# Editing a minibinder against a Streptomyces heme-binding protein

An exposed tryptophan, with a phenylalanine beside it, marks the site studied here on a heme-binding protein from an unclassified Streptomyces. All structures and changes in binding below are predictions, not measurements.

Target sequence: MHSTRTVGLSDARPIIDVGIAEADRIGAPSNIAVADAGGGPVAHLRMDGAQLGSIEHSIDKAHTSVLVRPPAIWPGTPNRGEFWSMALSGVGRVLVFAGGLPLRIDDEVVGAVGVSDGSPERDTAVAKAAAL

Starting binder, 65 residues: SNEVKAMVRYMQELNRLVQRNLKDEEAKRELRRLMRQIERYADAGEEDEAFSVATKKMKLILKVV

Structure prediction before any mutation:
């Protein structure tokens, strides 16, 4: 039997609480979502004042941050291996830029947080704080 | 092949995230053009060409984010 580590509700609650505190601190009422390692939604919270249109965005960012994982285990020609290596090393920057952040234990993605308020810079700040 | 399909899906998801969040309109247009090119090569069974364009697109993404 294979065991897969994944974020559960007991993990998601403190993650969201830290995100709320940071969003409050910087004045960015946000939607904050957590997904498990399979991309399934675990929790979502909409802060008072956050845009209703950003609800789905936060959930989508968390979901996509789990699914957009380069498959380090897909062998190919050396040229294709080069692509996947670059994608693996760079994906974190793209996800953080978009306000999504994979949650990791020992380099294994166990879930993700997604944040949306309408500003990429503020979304990134909240996501980084929540993922600590 | 399954590898090409996985690459296309991966690049489509990255493209969607970048298009939603990037402000540089010239870069956004080029990234969309590259995505269409990847899809055309993959649909035509031109897998090495698809990966070559995907590499070019990934380099641009990493430059602008």
């Amino acid at each position: 039997m294979h065991s897969t580590r994944t974020v559960g509700l007991s993990d998601a609650r403190p993650i969201i609480d830290v995100g709320i505190a940071e969003a409050d601190r910087i004045g960015a009422p946000s939607n904050i979502a957590v997904a498990d390692a399979g991309g399934g939604p675990v929790a979502h919270l909409r802060m008072d004042g956050a845009q209703l249109g950003s609800i789905e965005h936060s959930i989508d960012k968390a979901h996509t941050s789990v699914l957009v994982r380069p498959p380090a285990i897909w062998p190919g020609t050396p040229n294709r291996g080069e692509f996947w290596s670059m994608a693996l090393s760079g994906v974190g920057r793209v996800l953080v830029f978009a306000g999504g952040l994979p949650l990791r234990i020992d380099d294994e993605v166990v879930g993700a947080v997604g944040v949306s308020d309408g500003s990429p810079e503020r979304d990134t700040a909240v996501a980084k704080a929540a993922a600590l | 092949s399954n590898e090409v399909k996985a690459m296309v899906r991966y690049m489509q998801e990255l493209n969607r995230l970048v298009q939603r969040n990037l402000k540089d309109e010239e870069a956004k247009r080029e990234l969309r053009r590259l995505m269409r090119q990847i899809e055309r090569y993959a649909d035509a069974g031109e897998e090495d060409e698809a990966f070559s364009v995907a590499t070019k697109k990934m380099k641009l993404i990493l430059k602008v984010v």

Each trial edits the parent, the best design so far. Edited residues belong to the binder, and the partners they contact belong to the target.

## p.Tyr10Arg + p.Phe51Leu

On binder helix 1, Tyr10 lies against target Phe83, Trp84, Ala87 and Val91; on helix 3, Phe51 meets Arg80, Phe83 and Trp84. How do arginine and leucine compare?

The variant ranks far lower, with no reliable bound model. Adding charge to a greasy patch while removing two rings probably disrupts packing.

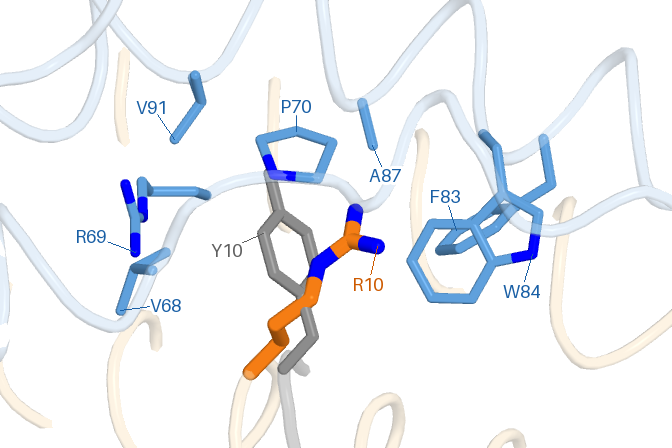
The p.Tyr10Arg variant overlaid on the parent's pose, with the old side chain gray, the new orange, and target residues including Phe83 and Trp84 blue. The close-ups each come from a single predicted structure, whose polar contacts are dashed; the text goes by what most predictions agree on, which may be fewer bonds.

## p.Tyr10Phe + p.Arg20Tyr + p.Leu62Phe + p.Lys63Arg

Tyr10 hydrogen-bonds to the Ala87 backbone, Arg20 pairs with Asp60, Leu62 touches Met86, Gly90 and Arg93, and Lys63 grazes Arg93. What follows from changing all four?

The set is predicted to be beneficial and becomes the parent. Tyr20 rests on His57 and Lys61 and hydrogen-bonds to Asp60, while Phe62 reaches Val94. Phe10 loses the hydrogen bond, and Arg63 has no lasting partner. The new rings at 20 and 62 may cover the target better, though no edit is isolated.

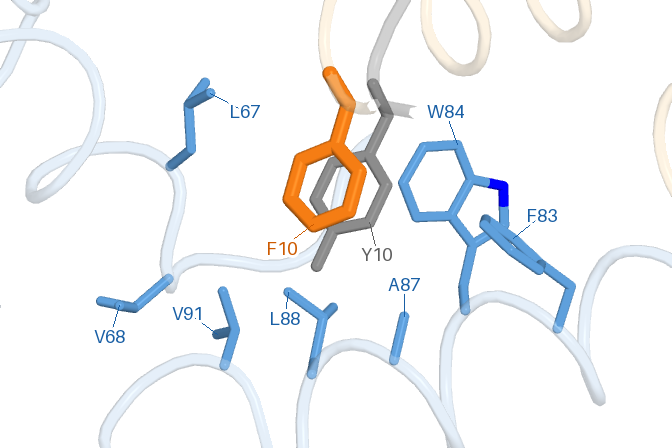
Edit p.Tyr10Phe beside target Trp84, Ala87 and Val91.

## p.Met7Val + p.Phe51Trp

Met7 and Phe51 both face the target's aromatic pair, Phe83 and Trp84. What if the first shrinks and the second grows?

A much weaker binder is expected, and no convincing complex emerges. Valine may fall short of the rings, or tryptophan may crowd them.

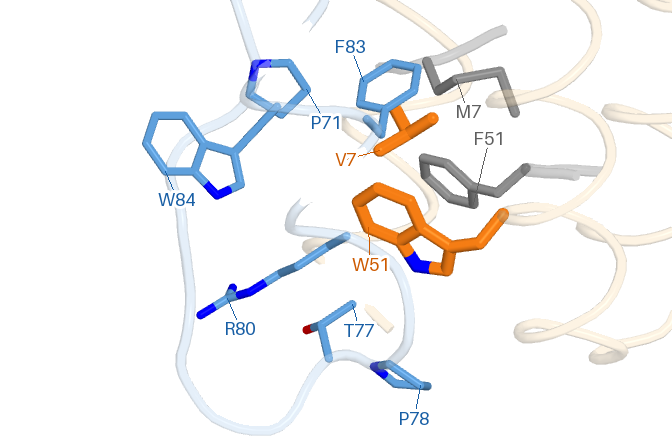
Edits p.Met7Val + p.Phe51Trp near target Arg80, Phe83 and Trp84.

## p.Phe10Tyr + p.Leu17Val

Phe10 contacts Trp84, Ala87 and Val91, while Leu17 touches Lys61 and Thr64. What comes of restoring the hydroxyl and shortening the leucine?

This design ranks higher and is carried forward. Tyr10 now meets Leu67, Trp84 and Leu88, and Val17 adds Asp60 and Ala98. Helix 1 may sit more snugly, through either edit or both.

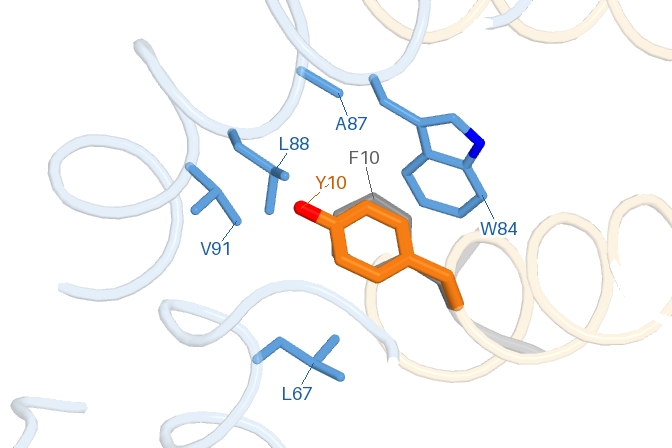
Edit p.Phe10Tyr among target Leu67, Trp84 and Leu88.

## p.Asn21Val + p.Glu47Ala

Asn21 hydrogen-bonds to Lys61, Asp123 and the backbones of Phe97 and Ala98; Glu47 forms a salt bridge with Arg80. How do small nonpolar replacements fare?

They are predicted to be beneficial, giving a new parent. Val21 lies against Phe97 and Ala98, Ala47 only brushes Arg80, and binder Phe51 and Met58 gain contact with Trp84 and Phe83, respectively. The lost polar bonds may have barely repaid the cost of shedding water.

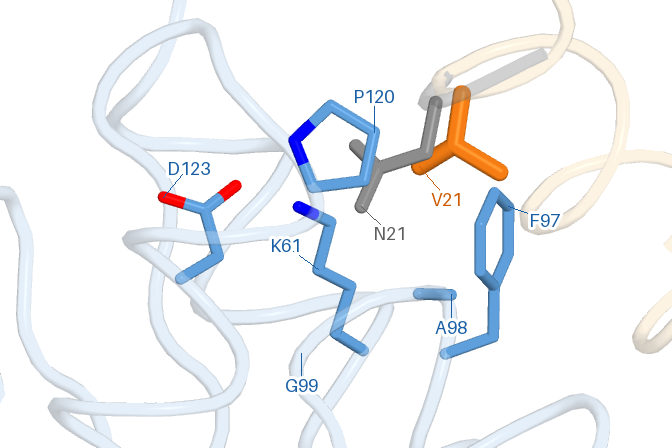
Edit p.Asn21Val near target Lys61, Phe97 and Ala98.

## p.Glu3Leu + p.Val4Tyr + p.Tyr10His + p.Val21Ser

Glu3 bonds to Arg80 and Trp84, Val4 skims Arg80, Tyr10 touches Leu67 and Trp84, and Val21 covers Phe97 and Ala98. What does redistributing polarity along helix 1 do?

The design ranks far lower and cannot be placed with confidence. Losing Glu3's salt bridge and making two packing residues more polar could both contribute.

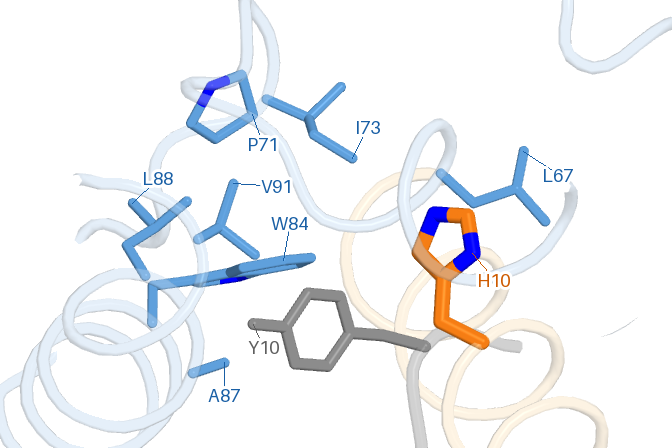
Edit p.Tyr10His beside target Leu67 and Trp84.

## p.Leu14Lys + p.Tyr20Trp + p.Val21Leu + p.Phe62Ile

Leu14 touches Val91, Tyr20 bonds to Asp60, Val21 meets Phe97, and Phe62 spans Met86, Ala87, Gly90 and Val94. How are a new charge and three new shapes received?

They are predicted to be strongly deleterious, leaving no trustworthy pose. Lysine against nonpolar Val91 is one plausible cause among several.

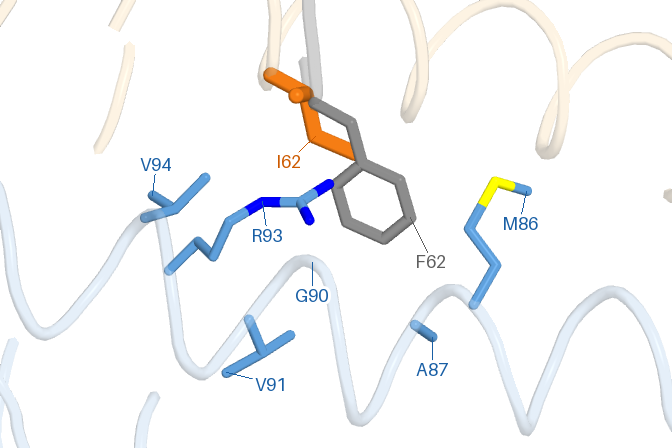
Edit p.Phe62Ile against target Met86, Gly90 and Val94.

## p.Tyr10Phe + p.Glu13Gln + p.Val21Ile + p.Phe62Trp

Tyr10 sits by Leu67 and Trp84, Glu13 hydrogen-bonds to His63, Val21 adjoins Phe97, and Phe62 covers Gly90 and its neighbors. What if each becomes a chemical relative?

The result is expected to be a far weaker binder. Gln13 and Ile21 keep their partners, but Phe10 shifts away from Leu67 and Trp84, and Trp62 loses Met86 and Ala87. Binder Ile61 and Val65 also lose contacts, suggesting that the larger ring displaces the end of helix 3.

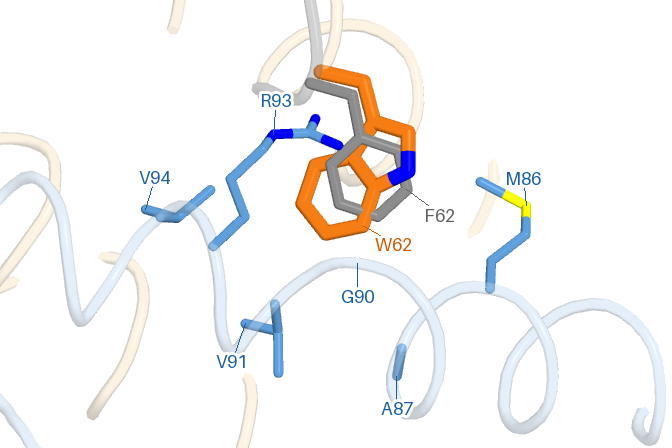
Edit p.Phe62Trp near target Met86, Ala87, Gly90 and Val94.

## p.Val4Thr + p.Ile61Leu

Val4 hardly reaches Arg80, and Ile61 leans on Val94. What do replacements of similar size do?

The variant ranks far lower. Thr4 has no steady partner and Leu61 still touches Val94; binder Phe62 loses Ala87 while helix 1 gains contacts. These shifts do not explain so large a drop.

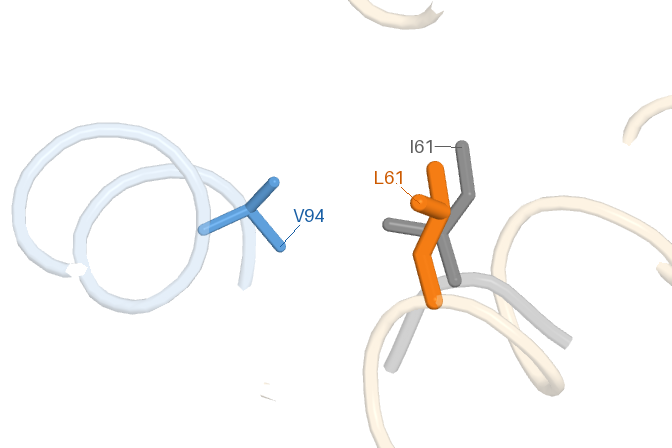
Edit p.Ile61Leu beside target Val94.

## p.Tyr10Phe + p.Tyr20Arg + p.Ala47Glu + p.Thr55Lys

Tyr10 meets Trp84, Tyr20 meets His57 and Asp60, Ala47 grazes Arg80, and Thr55 touches Met86. What happens when Tyr10 drops its hydroxyl and the others gain charges?

The combination is predicted to be strongly deleterious. Arg20, Glu47 and Lys55 form salt bridges with Asp60, Arg80 and Glu82, respectively, but binder Arg16 and Val17 lose some packing. Surface salt bridges compete with water and may offer little compensation.

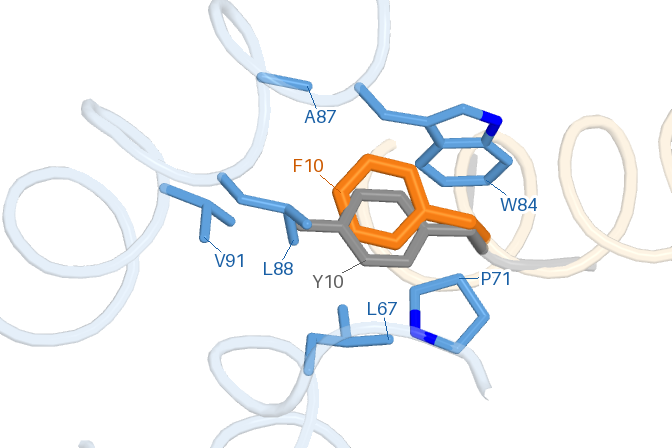
Edit p.Tyr10Phe among target Leu67, Trp84, Ala87 and Val91.

## p.Glu3Lys + p.Ala54Leu

Glu3 pairs with Arg80 and hydrogen-bonds to Trp84, while Ala54 abuts Phe83. How do a reversed charge and extra bulk fare?

A much weaker binder is expected, with no dependable model of its contacts. Lysine probably repels Arg80, and leucine may collide with Phe83.

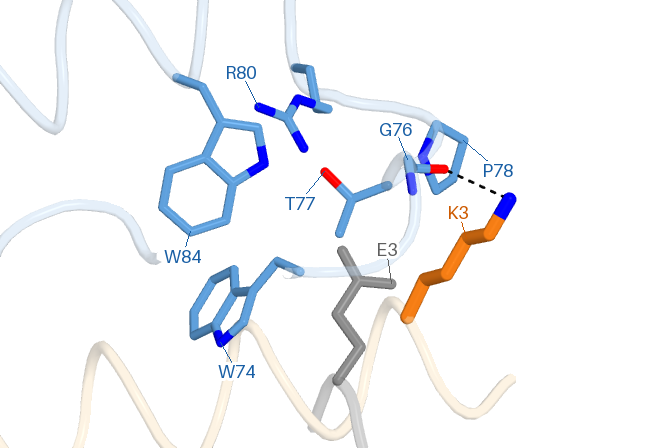
Edit p.Glu3Lys near target Arg80 and Trp84.

## p.Met7Gln + p.Arg16Asn

Met7 lies across Phe83 and Trp84, and Arg16 forms a salt bridge with Asp60. What if both become amides?

The design ranks far lower, and its placement is uncertain. Glutamine likely suits the rings less well, while short, neutral asparagine cannot make the salt bridge.

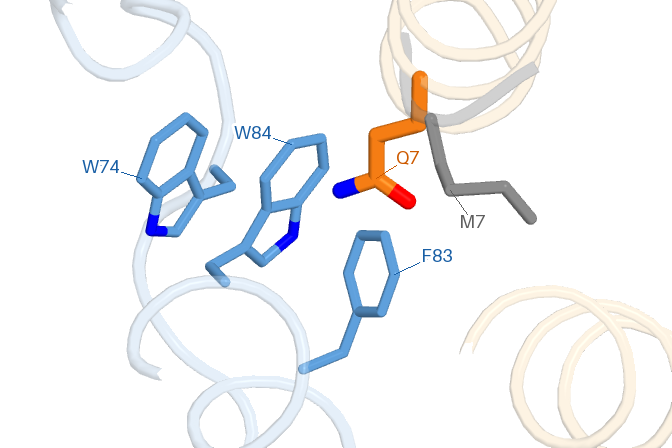
The p.Met7Gln variant overlaid on the parent's pose, near target Phe83 and Trp84.

## p.Tyr20Phe + p.Phe62Ile

Tyr20 hydrogen-bonds to Asp60, and Phe62 lies over Ala87 and Gly90. What is the effect of removing a hydroxyl and a ring?

It is predicted to be strongly deleterious, and no clear pose results. Both variants carrying Ile62 behave this way, hinting that a flat ring fits here better than a branched chain, although that edit never appears alone.

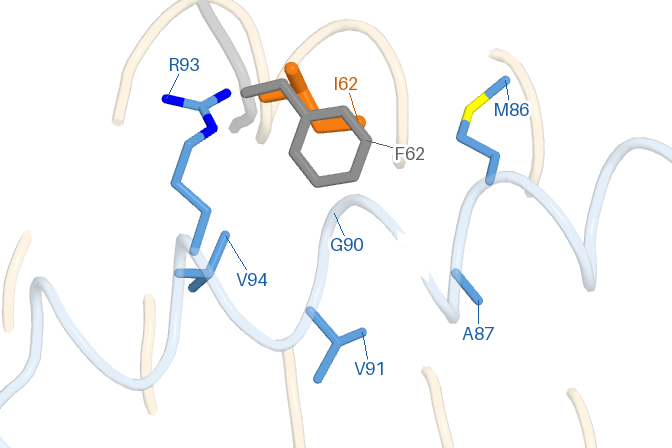
Edit p.Phe62Ile beside target Ala87, Gly90 and Val94.

## p.Glu13Arg + p.Val21His

Glu13 hydrogen-bonds to His63, and Val21 rests on Phe97 and Ala98. How do these larger polar replacements compare?

The variant ranks far lower, without a credible bound structure. Arginine may forfeit the His63 bond, and histidine may be too bulky for valine's place.

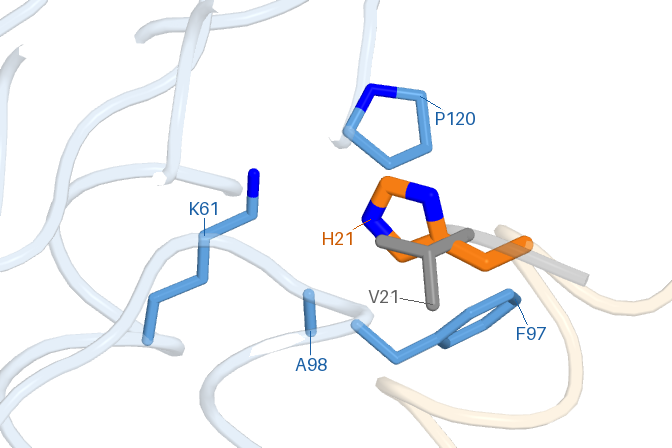
Edit p.Val21His near target Phe97, Ala98 and Pro120.

## p.Tyr10Phe + p.Tyr20Ala

Tyr10 contacts Leu67 and Trp84, and Tyr20 contacts His57 and Asp60. What does trimming both tyrosines do?

A weaker binder is expected, though the drop is less severe than the others. Phe10 trades Leu67 for Ala87 and Val91. Ala20 keeps only His57, and binder Arg16 stops packing against Asp60, so a looser fit around that aspartate may contribute.

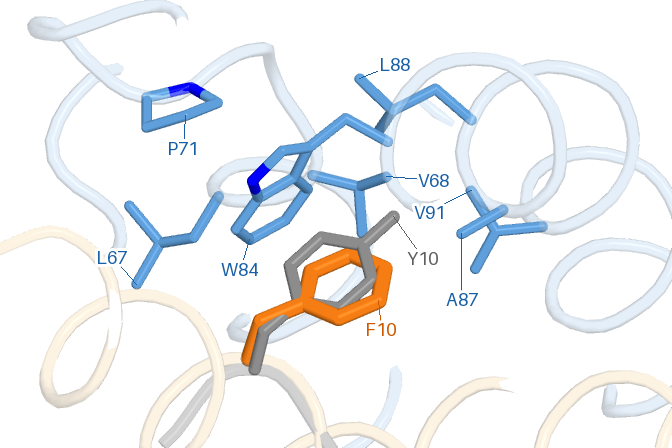
Edit p.Tyr10Phe near target Leu67, Trp84 and Val91.

## p.Glu3Tyr + p.Phe51Gln + p.Thr55Val + p.Phe62Met

Glu3 and Phe51 both engage Arg80 and Trp84, while Thr55 and Phe62 share Met86. What follows from replacing both pairs?

The edits are predicted to be strongly deleterious, and the complex cannot be modelled reliably. Losing a salt bridge and both phenylalanine rings is a likely reason.

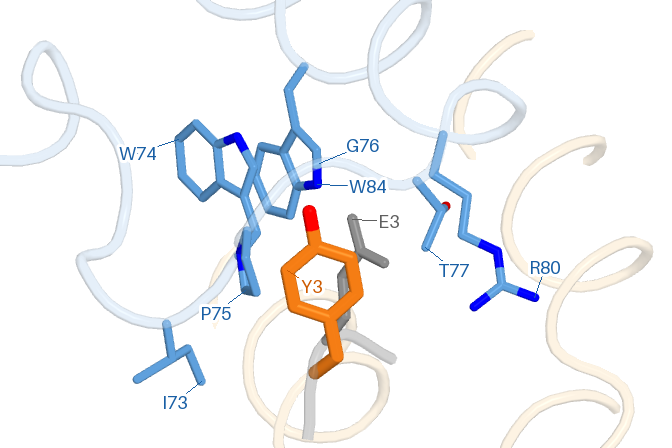
The p.Glu3Tyr variant overlaid on the parent's pose, near target Arg80 and Trp84.

## What the target wants

The best design comes from the fifth trial and ranks far higher than the start. It carries p.Leu17Val + p.Arg20Tyr + p.Asn21Val + p.Glu47Ala + p.Leu62Phe + p.Lys63Arg.

Final sequence: SNEVKAMVRYMQELNRVVQYVLKDEEAKRELRRLMRQIERYADAGEADEAFSVATKKMKLIFRVV

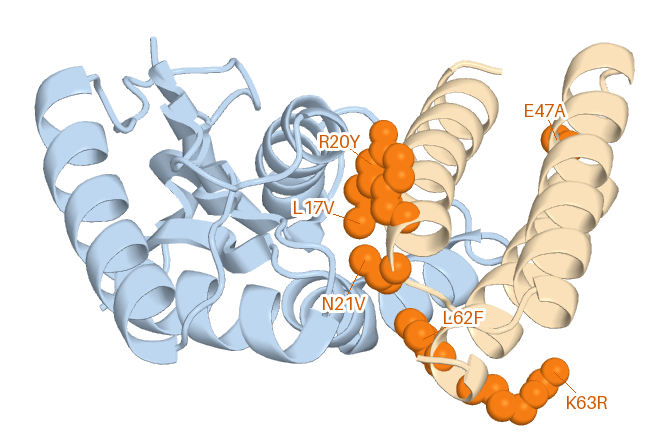
The final complex, with the target pale blue, the binder pale orange and side chains that differ from the start as orange spheres.

The predictions favor a hydrophobic center, with binder Met7, Tyr10, Met11, Phe51, Met58 and a small Ala54 surrounding target Phe83 and Trp84. Further along, they favor phenylalanine at 62 over target Gly90, isoleucine at 61, leucine at 14, and compact valines at 17 and 21. At the edges, the preferred design sets Glu3 and Asp48 against target Arg80, Glu13 against His63, and Arg16 and Tyr20 against Asp60.

They disfavor charged or strongly polar replacements in the center, resizing the rings at 51 and 62, and adding salt bridges at the expense of packing. Because every trial combines edits, each single-position preference remains an inference.